# Mutating a nanobody against a Rad60/SUMO-like protein

The target is a Rad60/SUMO-like domain-containing protein from Apis, possibly a single domain of it.

Target sequence: MILNNVMEKNDNNICMIKIQTTNKKNLTIFVKRDENFKTLLEKCAQEFNIEKSKIKLYFDGELIAVMDTPDSLEIEDEACFDLQFFFLINIYN

Starting nanobody, numbered sequentially rather than by an antibody scheme: QVQLVESGGGLVQAGGSLRLSCAASGSIFDSDVMGWYRQAPGKERELVAAITGDDITKYADSVKGRFTISRDNAKNTVYLQMNSLKPEDTAVYYCNFERQNISIDEPGENVYWGKGTPVTVSS

Modelled complex:
């Protein structure tokens, strides 16, 4: 049986993740529970218009492994991930 | 800047229905995220429902099957249809709008909140 598009667009296999940054930007990103976090990292890079090689994601103080998925870490909806920039930038005058 | 105005709240008997509306002053882009949160007295604000520009939805477990979020981009409006209301649904309901596709260098916040619309469900 082919699952209808309503189930793919609803809660079934979608995880809602909150992204925090140090510059007061907060984003909500939806990912599939069985997709690895490479997709989440790519979406964060797109949302901030920055190369994905320059960002890292942390959950509860631990670096997110790109091979993990929301299901493998038992991530609940509204889980809060911290986005950190990983490059040398001088932001002083 | 985006301003959000909620309407449709009020007093309703348990088992009844209400439809909340939230009108946004400004453009809603397909990638933007909109949602409804609620806060009962003495409790933290909690998610009720969220919807993306491509109609992906999430609901709090406590409202699944009873509440439906929808959006009308032409009217810059998000709706919350609340059916089979319970006294536990009593709260102030807040509309939320989150602009996506933002530059990290852009000044200002990207998340906007309405002032809230109270909903009271009597037993």

Nothing was measured in a laboratory: all structures were computed, and each mutation's effect was judged from the predicted interface.

## 1. N101H and N110E

The starting nanobody served as the working design. In its CDR3, the backbone of N101 hydrogen-bonded to target E47, and the side chain of N110 to the backbone of target N26. Mutating both gave a large predicted loss, and the pair was discarded. The variant could not be placed reliably on the target. Glutamate cannot donate a hydrogen bond as asparagine does, which may have mattered, but either mutation could have been responsible.

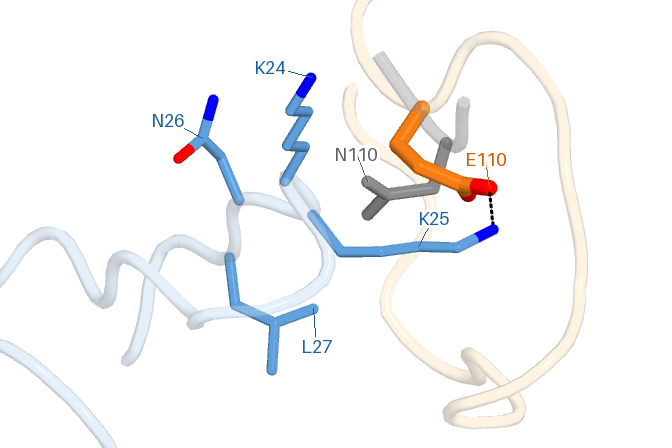
N110E near target K24, K25, N26 and L27, with the old side chain gray, the new one orange and target residues blue. Only one of the repeated predictions is pictured each time, with dashes for its possible hydrogen bonds; the discussion ignores those that don't recur across predictions.

## 2. I104V and E106S

In CDR3, I104 lay against target N23, F48 and F85, with a backbone hydrogen bond to N23, while the backbone of E106 bonded to target K25. The pair was predicted to be tolerated but, offering no advantage, was not kept. Both backbone bonds survived. Valine still met the two phenylalanines and also touched target I89, and serine added a hydrogen bond to K25. This hydrophobic patch apparently accepted a smaller branched side chain.

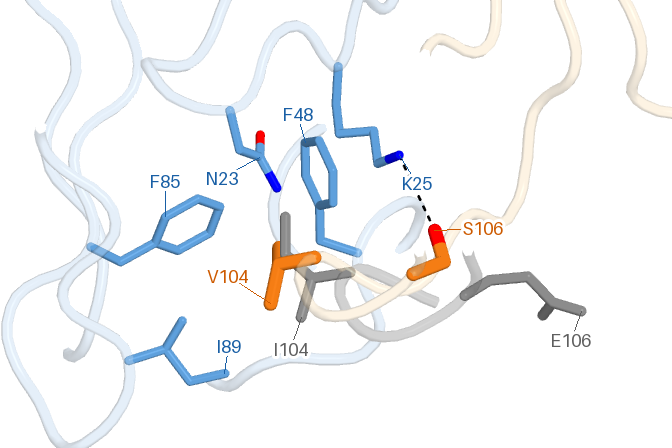
I104V and E106S with target N23, K25, F48, F85 and I89.

## 3. N110H

This step changed only N110, the CDR3 residue bonded to the backbone of target N26. Histidine was predicted to be severely damaging and was dropped. No trustworthy binding arrangement emerged. A backbone partner is fixed in place, so a bulkier ring may have been unable to reproduce the bond's distance and angle.

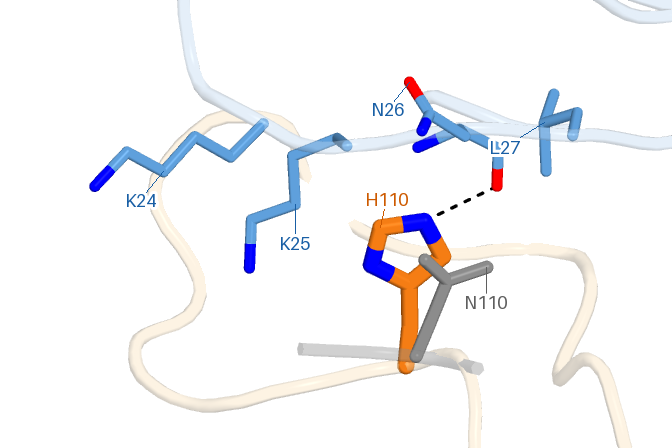
N110H beside target K24, K25, N26 and L27.

## 4. I56D

I56, in CDR2, rested against F30 on a target strand. Aspartate brought a large predicted loss, leaving the working design unchanged. The model could not settle on a complex. The likely cause was the exchange of a hydrophobic contact for a charged group, which is costly to strip of water beside a phenyl ring.

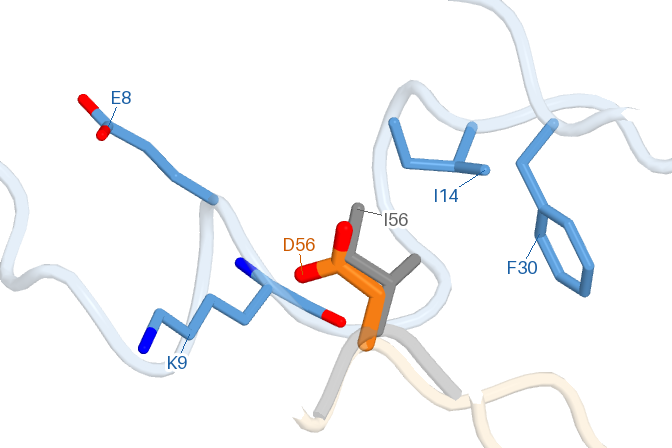
I56D overlaid on the earlier design's pose, with target E8, K9, I14 and F30.

## 5. E98V and I104Y

E98 in CDR3 contacted target L27 and T28, hydrogen-bonding to both the backbone and the side chain of T28. I104 occupied the patch around target F48 and F85. Together, the mutations were predicted to be highly damaging, and neither was retained. The variant's placement was uncertain. Valine cannot make glutamate's side-chain bonds, and tyrosine may have crowded the patch, but their effects could not be separated.

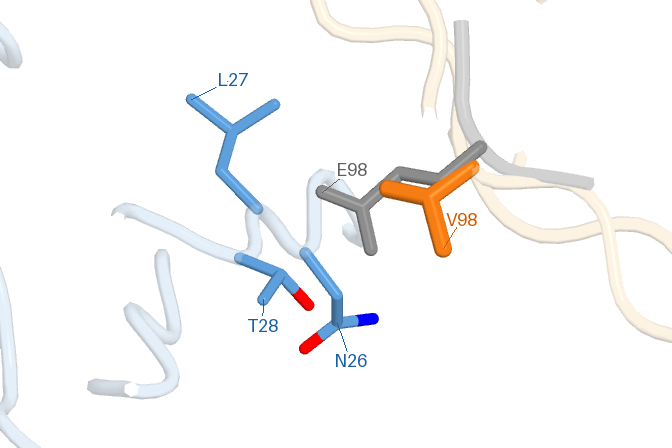
E98V superimposed on the earlier design's pose, with target N26, L27 and T28.

## 6. N110T

Threonine, which is small and polar, replaced the CDR3 asparagine bonded to the backbone of target N26. A predicted loss followed, milder than with histidine, and N110 stayed. Again there was no dependable model of the complex. Threonine's hydroxyl sits closer to the main chain than asparagine's amide, so polarity without the same reach was probably insufficient.

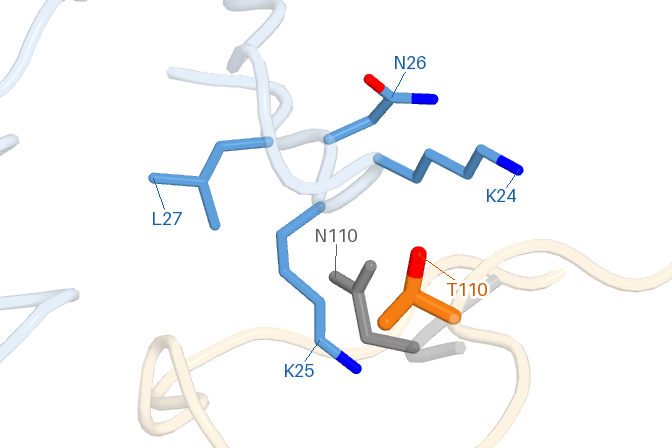
N110T alongside target K24, K25, N26 and L27.

## 7. T57I

T57, in CDR2, only grazed target D11. The prediction for isoleucine was essentially unchanged, and the working design kept threonine. The new side chain made the same marginal contact. With so little interaction here, trading a hydroxyl for hydrocarbon presumably had little to add or remove.

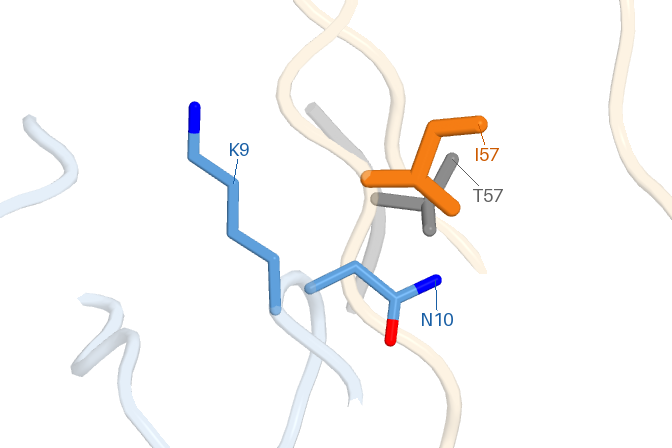
T57I with target K9 and N10.

## 8. T57Q and N110D

This step paired a mutation at T57, on the fringe of target D11, with another at N110, the partner of the target N26 backbone. The combination was predicted to be damaging and was set aside. Its position on the target remained unresolved. Aspartate has asparagine's shape but cannot donate the hydrogen bond. That would fit the losses with every other replacement of N110, although a contribution from T57Q could not be excluded.

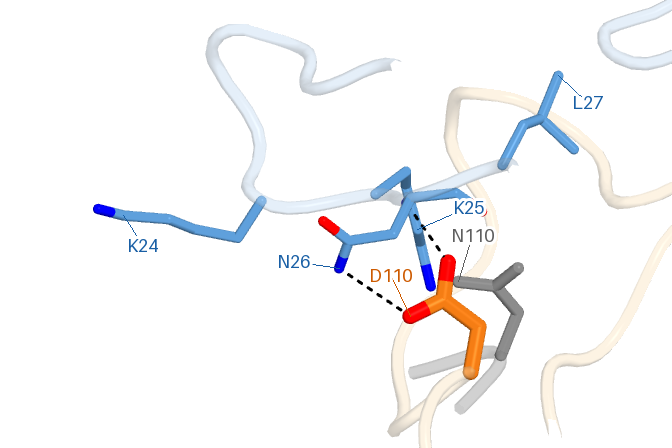
N110D near target K24, K25, N26 and L27.

## 9. T52H

T52, in CDR2, sat against target F30, as I56 did. Histidine was predicted to be advantageous, and this variant became the working design. H52 kept the F30 contact, while binder Q100 gained a hydrogen bond to the backbone of target T28. The flat imidazole may have suited the phenyl ring better than threonine did, perhaps also shifting how CDR3 met the same strand.

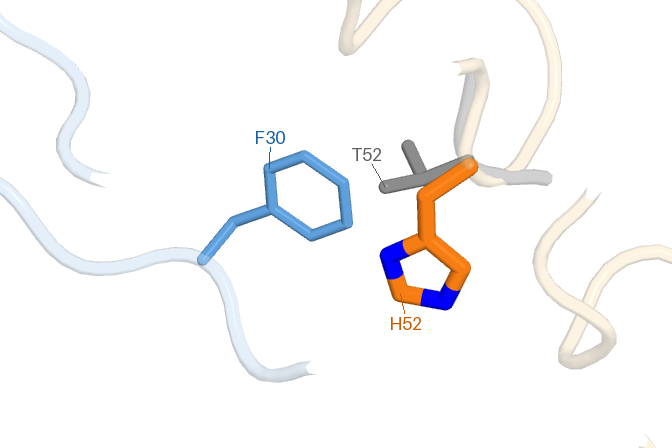
T52H next to target F30.

## 10. I102S and P107Y

Within CDR3, I102 leaned on target K25 and F48, whereas P107 only brushed K25. The result was a predicted loss, so both mutations were abandoned. Serine kept the K25 contact but not the one with F48, and tyrosine stayed peripheral. Binder G108 lost its backbone bond to K25, although binder Y59 gained one to target D11. Removing a branched side chain or a rigid proline may have loosened the loop.

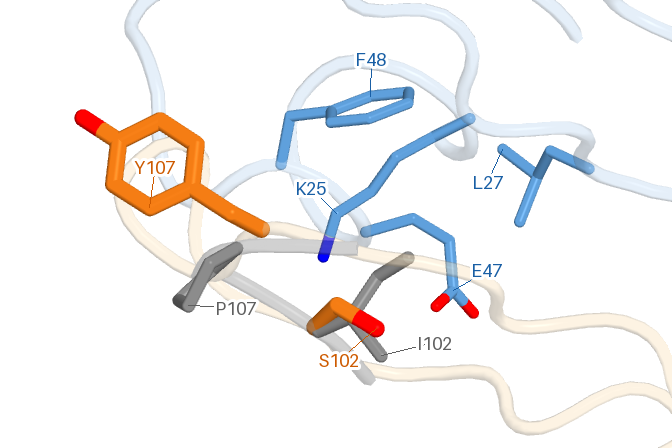
I102S and P107Y with target K25, L27, E47 and F48.

## 11. A50D

The methyl group of A50, in CDR2, touched M16 on a target strand. Aspartate was predicted to be strongly damaging, and alanine remained. No convincing complex was obtained. As at binder position 56, a carboxylate probably fitted poorly against a nonpolar surface, and here its extra size may have added to the cost.

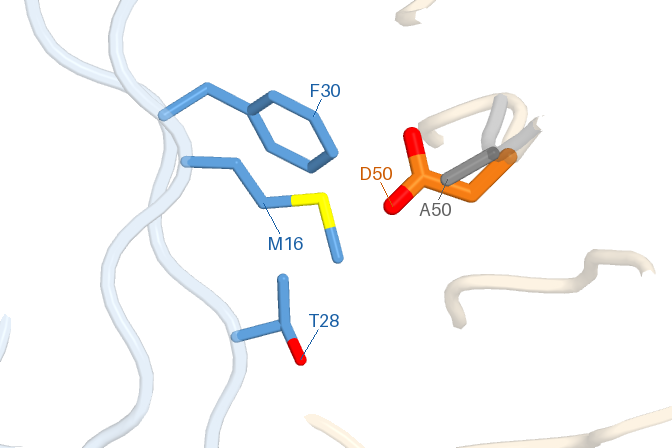
A50D laid over the earlier design's pose, with target M16, T28 and F30.

## 12. I102Y

I102, which contacted target K25 and F48 from CDR3, was now mutated alone. Tyrosine produced a predicted loss and was not adopted. Like serine, it retained the K25 contact and missed F48. Losses with both a smaller and a larger residue suggested that isoleucine's branched, nonpolar shape suited this spot, though the serine had not been tested alone.

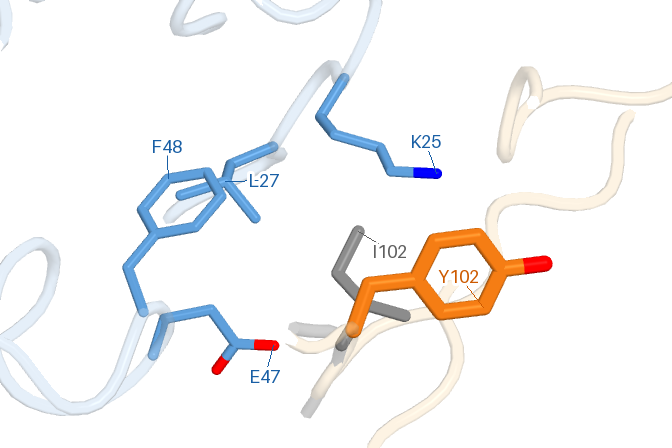
I102Y among target K25, L27, E47 and F48.

## 13. Q100Y

In the working design, Q100 of CDR3 hydrogen-bonded to the backbone of target T28 and lay against E47 on a target helix. Tyrosine was predicted to be damaging and was not carried forward. It preserved both interactions and added contact with target L27, but binder V33, in CDR1, no longer met T28. The rigid ring may have nudged the partners out of their best fit, despite its extra contact.

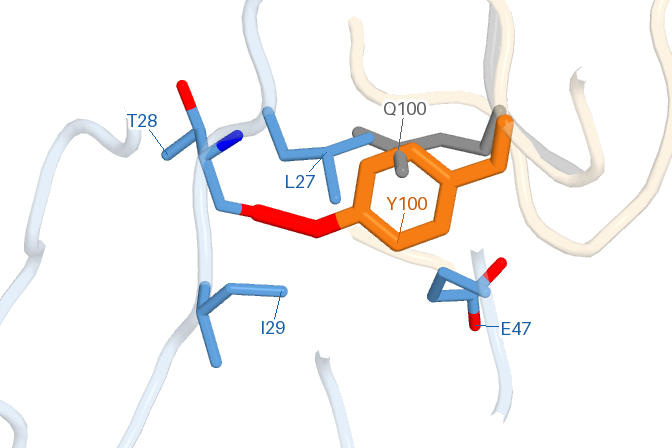
Q100Y with target L27, T28, I29 and E47.

## 14. Q100R and N101K

Both CDR3 residues met target E47, Q100 by direct contact and N101 through a backbone hydrogen bond. Q100 also bonded to the backbone of target T28. This pair yielded a large predicted gain and entered the working design.

R100 kept glutamine's interactions and added a salt bridge to E47, while K101 preserved the backbone bond. Binder Y59 gained a backbone bond to target D11. Binder I102 lost contact with target F48, so that contact was evidently not essential. Flexible, positive side chains beside a glutamate plausibly explained the gain, but neither mutation was tested alone.

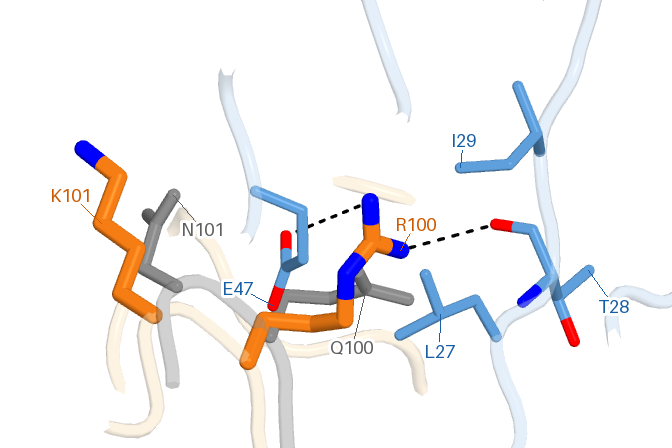
Q100R and N101K with target L27, T28, I29 and E47.

## 15. P107R and E109P

These CDR3 positions were peripheral, with P107 skimming target K25 and E109 skimming target K24 and K25. The mutations were predicted to be damaging, and the working design stood. Both new residues remained marginal, while binder R100 gained contact with target L27 and binder I102 regained target F48. The contacts did not explain the loss. Moving a proline may have strained the loop, or the more positive charge may have been unfavorable near the lysines.

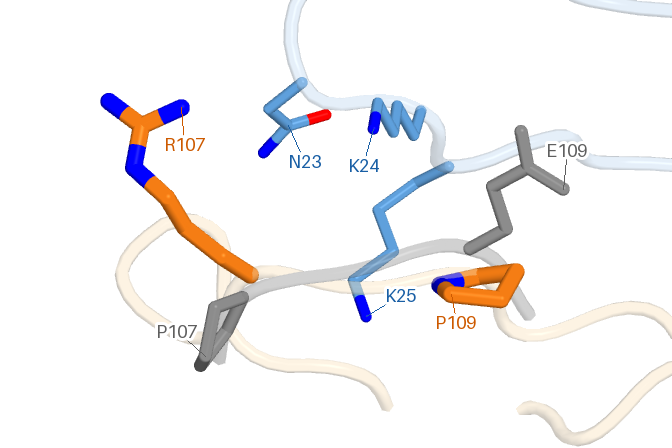
P107R and E109P near target N23, K24 and K25.

## 16. D55M

D55, in CDR2, made only glancing contact with target V6. With methionine came a large predicted loss, and aspartate was retained. The variant could not be positioned with any certainty. So faint a contact did not account for this outcome. Aspartate often stabilizes tight turns, so it may have helped shape the loop that presented H52 and I56 to target F30.

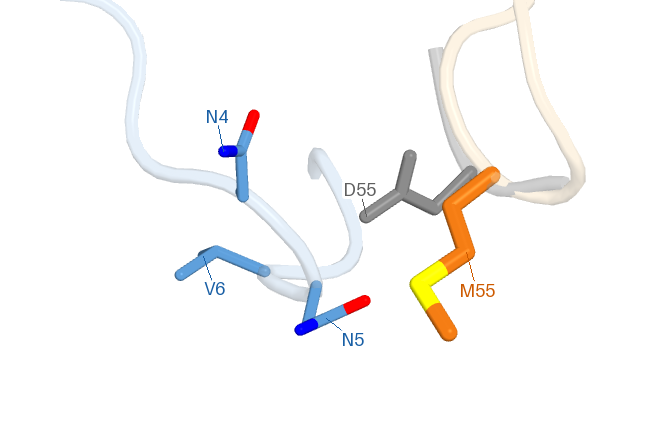
D55M placed on the earlier design's pose, with target N4, N5 and V6.

## 17. E106D

E106, in CDR3, engaged target K25 through a backbone hydrogen bond. Shortening it to aspartate was predicted to be advantageous, and the mutation joined the working design. D106 kept the bond, nestled against K25 and formed a salt bridge with it. Since the charge was unchanged, the gain probably came from placement, with the shorter side chain holding its carboxylate where the lysine could reach it.

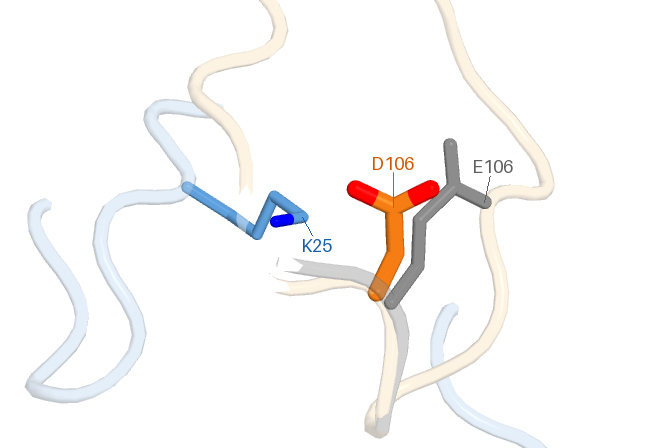
E106D beside target K25.

## The final design and what the target favors

The best design carried T52H, Q100R, N101K and E106D. It showed a large predicted gain over the starting nanobody, and its interface was modelled with confidence.

Final sequence: QVQLVESGGGLVQAGGSLRLSCAASGSIFDSDVMGWYRQAPGKERELVAAIHGDDITKYADSVKGRFTISRDNAKNTVYLQMNSLKPEDTAVYYCNFERRKISIDDPGENVYWGKGTPVTVSS

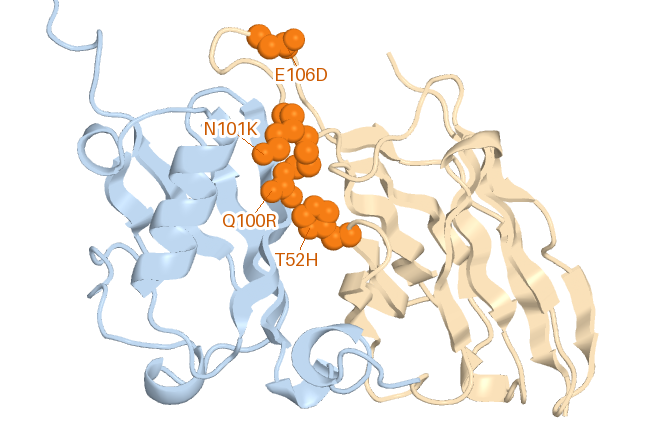
The whole final complex, with the target pale blue, the binder pale orange and side chains that differ from the start as orange spheres.

On the target's M16 and F30 surface, the predictions favor uncharged binder residues: small A50, ring-shaped H52 and hydrophobic I56, supported by V33 and L47. Nearby, binder Y37 hydrogen-bonded to target K18 and binder K58 formed a salt bridge with target D77, though neither was varied.

Along the target strand from K25 to T28, they favor precisely placed hydrogen bonds, from binder N110, E98 and R100 and the backbones of D106 and G108. Asparagine outperformed every variant containing a replacement at 110. Complementary charge is favored too, with the R100 and K101 pair by target E47 and the short D106 by target K25. Branched hydrophobic residues suit binder position 102, against target K25, and position 104, against target F48 and F85.

The predictions argue against aspartate at binder positions 50 and 56, and tyrosine at 100 and 102. They also advise caution at the edges: T57I was tolerated, but replacing D55, or P107 together with E109, was predicted to be damaging even though these binder residues hardly met the target.